Design review of a minibinder against a TlpA family protein disulfide reductase

The starting design was a helical minibinder of 68 residues, set mainly against surface loops of a TlpA family protein disulfide reductase from Alphaproteobacteria. Nothing was measured, and every structure and outcome here is a computer prediction.

Target: MIGCRKPRLWQAALLLCLAVAAGARAEPPKQLATGEMANFVFLKAPQPTPEVSFVDGENRPLGLERFRGKVLLINFWATWCAPCRKEMKELDDLQRQLGGAKFEVLAISADRQGPSVIDAFYDEVGIKHLAKYNDASMKTHRAFKSLGLPTTVLLDHQGQEIGRLVGPAIWNAKEALALVGHYVAAVP

Starting design: MSDYYEFDEFDDNAEYTAEEAKDLYKLYAEKIGLDKANQEFLESLGEWTAEELKELVKELIRILKRRQ

Backbone model:
């Protein structure tokens, strides 16, 4: 068994960080957590994220710093995760609509077999726009204190966590586009 | 009628074995749409103490209550 034995309560850790980062003017747009995004939970203020390492589809190591300047929707998933598989086409469509210089969906798989199993799944389901990322060690999933799969975390363009959605969602719904688009519009 | 402990009624004052806390995790994970048969995640739970698992379950319940 993997030696990740010191879980902290995710919300206790987040609450500690929130008190330090709060700005008087930094009110989250809570009205955007509605409809298909009703389960999205904003942090009280943006919080720093852990330093992590994962790989791309060519098994080359990278971290979140490579995406500085982009809003990131980090999706923790795996090919063996049934509710994860059900939302991948909607995430692909979100990437098609909003992806570019200011936004990327980072679908980071926990599959221990590495990126090749993602290739097979993407081909089978017809994923066309999502890039391939993997962390077979699950250290990235652990660093973000995921309660299980799927979990989706929104980062602003400065690399700070805005909030997250635990469980599946319809990521190409109008509410998802509005929530993510709000932060993409703020990129200089 | 249940012959066993009813997992819908988590009691913060009760003592749970690690195995009972894992069963509670699966119950509440399912209720919020997480993969309850997450093999790699469940294997990591095997190294968690019963108290750590109990805290994980409390977080899942907090999420569930917020969604009601």
């Amino acid at each position: 068994m993997i030696g990740c034995r010191k879980p902290r309560l995710w919300q206790a850790a987040l609450l500690l960080c929130l008190a330090v980062a709060a700005g008087a003017r930094a009110e989250p747009p809570k009205q955007l957590a509605t409809g298909e995004m009703a389960n999205f939970v904003f942090l009280k203020a943006p919080q720093p994220t852990p330093e992590v390492s994962f790989v791309d589809g060519e098994n080359r190591p990278l971290g979140l710093e490579r995406f500085r300047g982009k809003v990131l929707l980090i999706n923790f998933w795996a090919t063996w995760c049934a509710p994860c598989r059900k939302e991948m086409k909607e995430l692909d469509d979100l990437q098609r609509q909003l992806g570019g210089a200011k936004f990327e969906v980072l679908a980071i798989s926990a599959d221990r077999q590495g990126p090749s199993v993602i290739d097979a799944f993407y081909d089978e389901v017809g994923i066309k726009h999502l890039a391939k990322y993997n962390d077979a060690s699950m250290k990235t999933h652990r660093a973000f204190k995921s309660l299980g799969l799927p979990t989706t975390v929104l980062l602003d363009h400065q690399g700070q966590e805005i909030g997250r959605l635990v469980g599946p969602a319809i990521w190409n719904a109008k509410e998802a586009l509005a929530l993510v688009g709000h932060y993409v519009a703020a990129v200089p | 009628m249940s012959d066993y402990y009813e997992f819908d009624e988590f009691d913060d004052n009760a003592e749970y074995t690690a195995e009972e806390a894992k069963d509670l995790y699966k119950l509440y994970a399912e209720k919020i749409g997480l993969d309850k048969a997450n093999q790699e995640f469940l294997e990591s739970l095997g190294e968690w103490t019963a108290e750590e698992l109990k805290e994980l379950v409390k977080e899942l319940i907090r999420i569930l209550k917020r969604r009601q």

Binder L56, E59 and L60 in helix 4 surrounded target L147, whose backbone took a hydrogen bond from binder Y25. Further along, L63, then still an isoleucine, is best described by its starting name, I63: it met target V166, while binder R66 and R67 reached target V41 and N39. The binder loop carrying L34, D35 and N38 ran from target L147–P150 to W80–P83.

Round 1 tested D35E/S44D/L56M, and its predicted binding was superior to that of the start. Binder D35 had rested on target C81 and P83. The longer E35 kept C81 and the backbone hydrogen bond with target L149, gave up P83, reached W80 and hydrogen-bonded to the backbone of A82. In helix 3, S44 had grazed target R142, whereas D44 lay against M138. M56 stayed on target L147, though binder L34 left it. The new hydrogen bond may have helped, but no edit was tested alone. All three were carried forward.

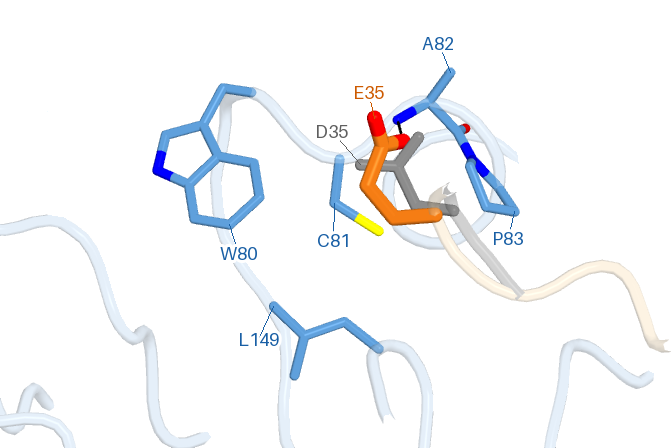
D35E beside target W80, C81, A82, P83 and L149, with the old side chain gray, the new one orange and target residues blue. In every panel, a dashed line is a polar contact in that particular model; the text goes by what most predictions agree on, which may be fewer bonds.

In round 2, I63L likely made the binder tighter than the current lead, and it was kept. Both side chains touched target V166, and a salt bridge appeared between binder E47 and target R142. Leucine generally suits a helix better than isoleucine, but the contacts did not settle the cause.

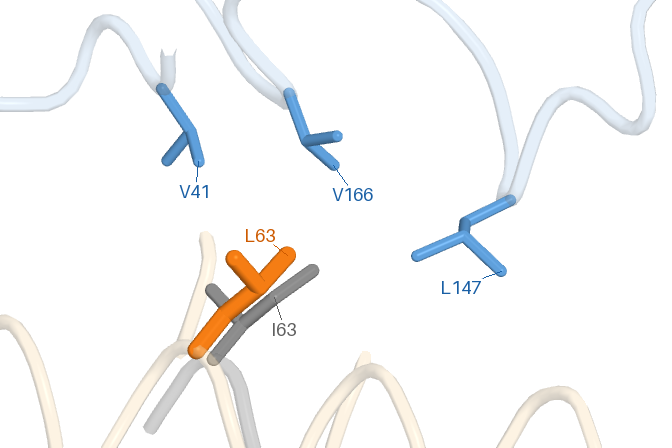
I63L with target V41, L147 and V166.

With I32L/E40L/D44E in place for round 3, predicted binding fell sharply, and the binder could not be placed reliably. In the current lead, I32 touched target V166, E40 lay against target W80 and R112 and hydrogen-bonded to W80, and D44 had a hydrogen bond to target H141 and a salt bridge with R142. Leucine could not supply E40's hydrogen bond, and glutamate may have overreached at 44, but the edits were not separated.

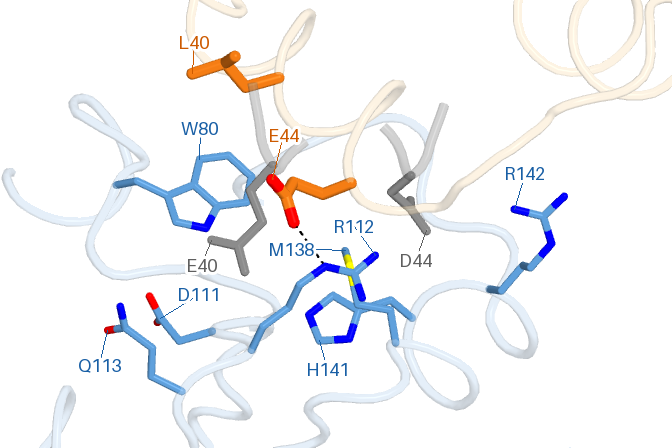
D44E and E40L near target W80, R112, M138, H141 and R142.

Round 4 set N38S/W48Y against the current lead, and its modelled binding was superior. Both loop residues shrank but kept their partners, S38 on target W80 and Y48 on target R142. Binder E35 regained target P83, while E40 lost its hydrogen bond and R112 contact, and E47 lost its salt bridge. Smaller side chains may have let the loops settle more closely, though neither edit could be credited alone. This variant became the current lead.

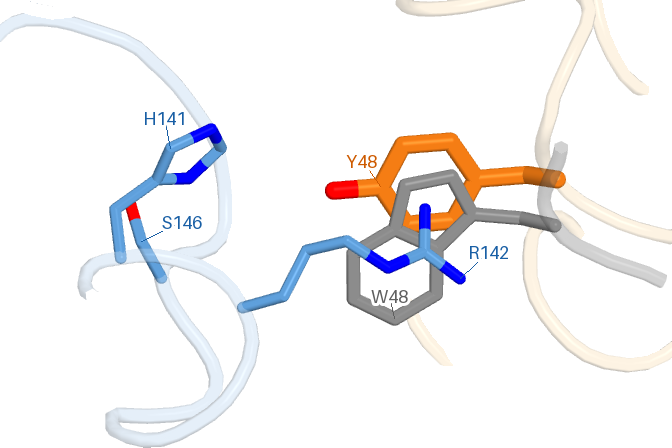
W48Y with target H141, R142 and S146.

In round 5, Y25H/I32L/F41A likely made the binder far looser, with no dependable bound structure. Binder Y25 had hydrogen-bonded to the backbone of target L147, I32 had touched V166, and F41 in helix 3 now lay on W80. Histidine has less reach than tyrosine and alanine has no ring, so either could have been costly.

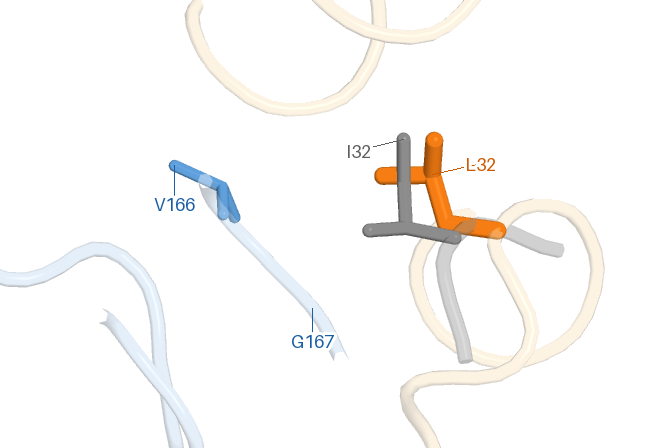
I32L near target V166 and G167, with the variant overlaid on the earlier design's pose.

With T49S in round 6, computed binding stayed level. Neither side chain at this binder loop position made lasting contact with the target, which probably explained the tolerance. The edit was not kept.

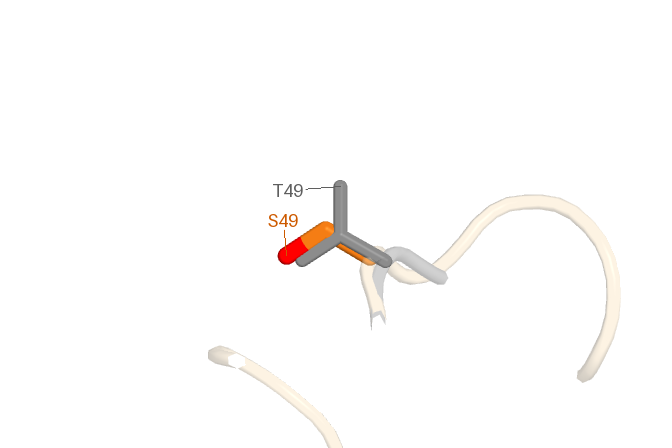
T49S, with no target residue close enough to draw.

Round 7 compared Y48E with the current lead, and predicted binding was far inferior, with the placement uncertain. Binder Y48 had rested on target R142, as tryptophan had before it. An acid might seem a natural partner for arginine, but the result suggested that this spot needed a broad aromatic face more than an opposite charge.

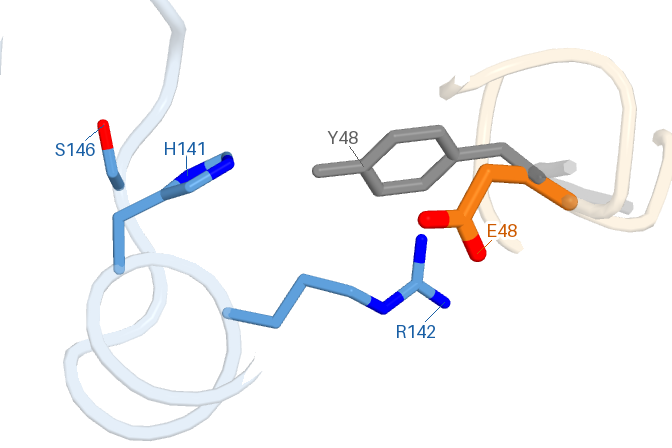
Y48E near target H141, R142 and S146, superimposed on the earlier design's pose.

In round 8, F41A alone likely made the binder much looser, and no convincing complex emerged. Removing the ring that lay against target W80 presumably left a gap at the interface or weakened the binder's own packing. This edit was enough to account for the loss in round 5.

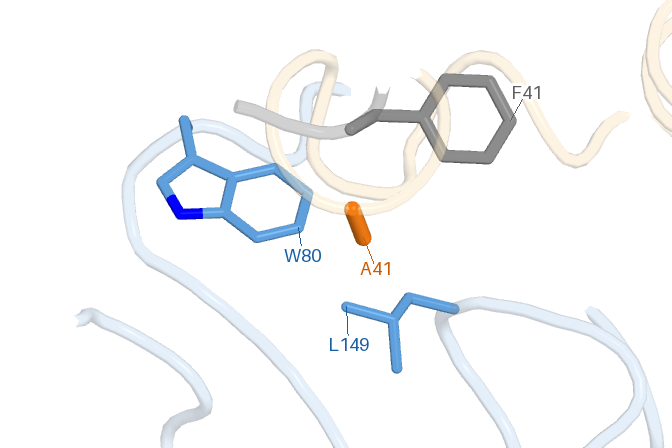
F41A near target W80 and L149, overlaid on the earlier design's pose.

With I32L alone in round 9, predicted binding held about level. In helix 2, I32 had sat against target V166, while L32 only brushed V166, G167 and P168. Close packing here seemed dispensable, making this edit an unlikely cause of the losses in rounds 3 and 5. The current lead kept isoleucine.

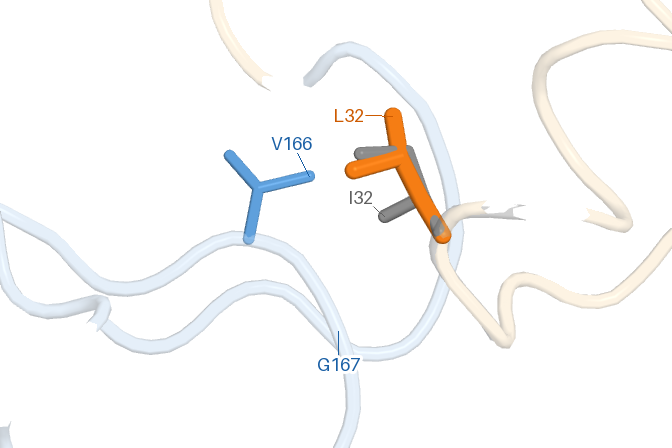
I32L with target V166 and G167.

Round 10 tested E9D, and its modelled binding was essentially indistinguishable from the current lead's. This helix 1 position kept its charge and had no steady target partner before or after. The edit was dropped.

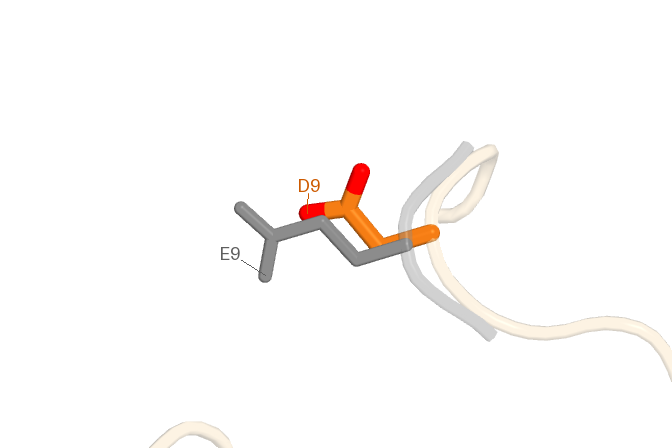
E9D, with no target residue within drawing range.

In round 11, F41A/L60M likely made the binder far looser, leaving its position unresolved. Binder F41 had covered target W80, and L60 had met target L147. Since F41A alone did similar harm, the round showed only that methionine at 60 did not rescue it.

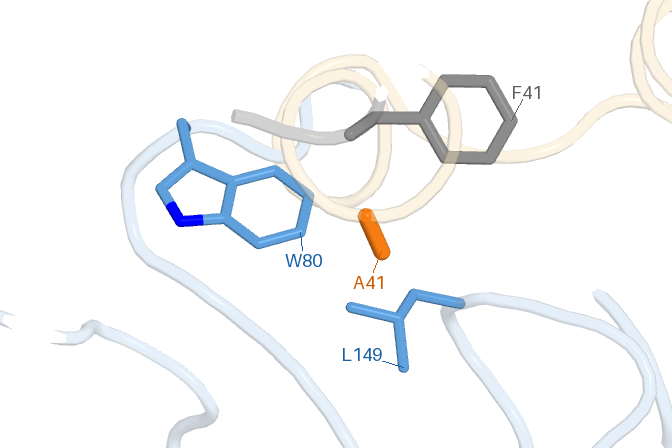
F41A beside target W80 and L149, with the variant placed on the earlier design's pose.

With Y25H/F41A in round 12, predicted binding dropped steeply, again without a reliable complex. The edits removed the tyrosine bonded to target L147's backbone and the ring on target W80. F41A masked any effect of histidine, so the value of Y25 remained unknown.

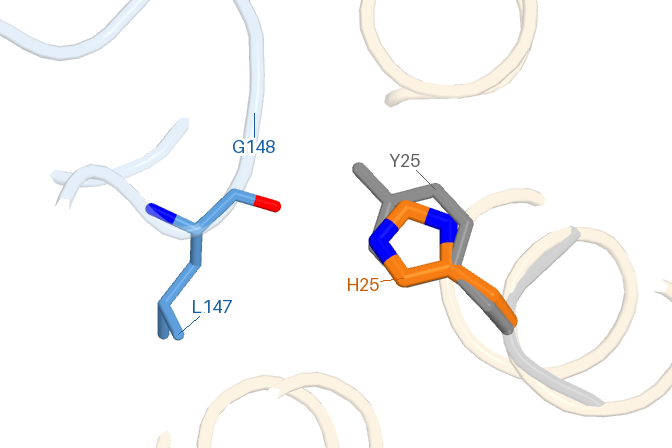
Y25H near target L147 and G148, superimposed on the earlier design's pose.

Round 13 set E59K/L60I/L63S against the current lead, and computed binding was far inferior, with no trustworthy placement. In helix 4, E59 and L60 had flanked target L147, and L63 had met target V166. A charge reversal, a change of branching and a loss of hydrophobic bulk came together, so this round could not assign the cause.

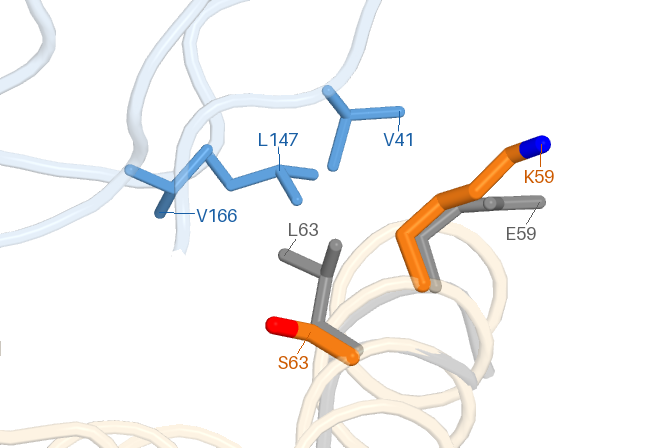
L63S and E59K near target V41, L147 and V166, overlaid on the earlier design's pose.

In round 14, E52I likely made the binder much looser, and the bound arrangement became uncertain. Binder E52 in helix 4 had only skimmed target R142, too little contact to explain so large a loss. It may have supplied useful negative charge near that arginine or supported the binder's fold.

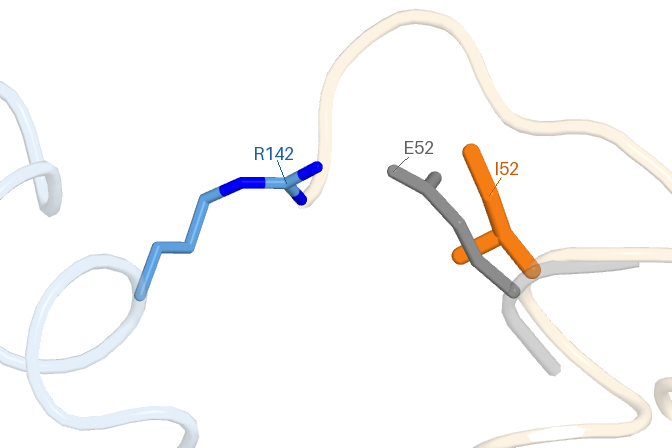
E52I near target R142, placed on the earlier design's pose.

With L60I/L63S/R66Q in round 15, predicted binding stayed roughly level, and the current lead stood. I60 still met target L147, but S63 lost V166, and Q66 only grazed target V41, where R66 had packed. Binder L34 regained target L147 and E47 regained its salt bridge with R142, perhaps compensating. The result pointed to E59K as the main problem in round 13, although R66Q also differed. It also cautioned against treating the V166 contact at 63 as essential.

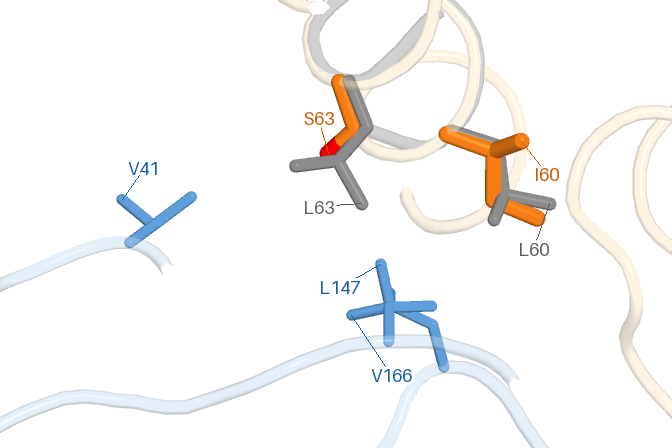
L63S and L60I with target V41, L147 and V166.

Round 16 tested L34M/E47D, and its predicted binding was about the same as the current lead's. Like leucine, M34 lay on target G148, L149 and V166, but it exchanged P150 for L147. E47 had been at the fringe of target R142, whereas D47 formed salt bridges with both R112 and R142. The added charge pairing brought no net gain, and neither edit was kept.

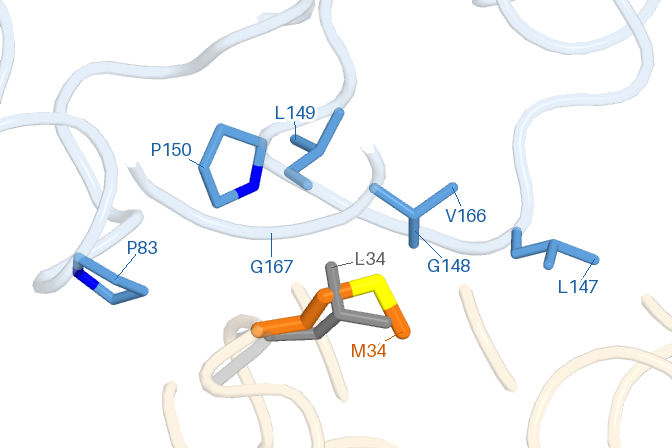
L34M with target P83, L147, G148, L149, P150, V166 and G167.

The best design was the round 4 variant, carrying D35E/N38S/S44D/W48Y/L56M/I63L. It was predicted to bind far better than the start, with a confidently modelled interface.

Final design: MSDYYEFDEFDDNAEYTAEEAKDLYKLYAEKIGLEKASQEFLEDLGEYTAEELKEMVKELIRLLKRRQ

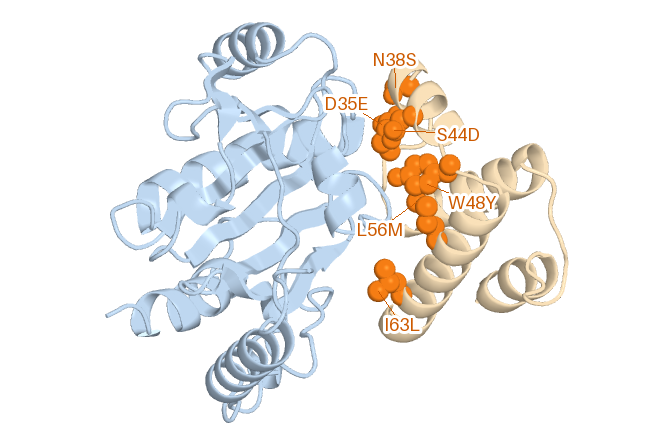
The whole final complex, with the target pale blue, the binder pale orange and side chains that differ from the start shown as orange spheres.

The predictions favored aromatic side chains at binder 41, against target W80, and at 48, against target R142, along with glutamate at 52. These had the clearest support, since F41A, Y48E and E52I each caused a large predicted loss alone. Leucine was favored over isoleucine at 63, though serine was tolerated in combination. Hydrophobic residues at 34, 56 and 60 covered the target's L147–P150 loop, while E35, S38 and D44 entered through favorable combinations and lined target W80–P83 and M138. Y25 and R67 hydrogen-bonded to the target backbone at L147 and V166, but their importance was not isolated. Beyond the three single edits to avoid, the predictions argued more tentatively against lysine at 59 and against pairing E40L with D44E. Extra salt bridges did not reliably improve predicted binding, and conservative edits at 9, 32 and 49 made little difference.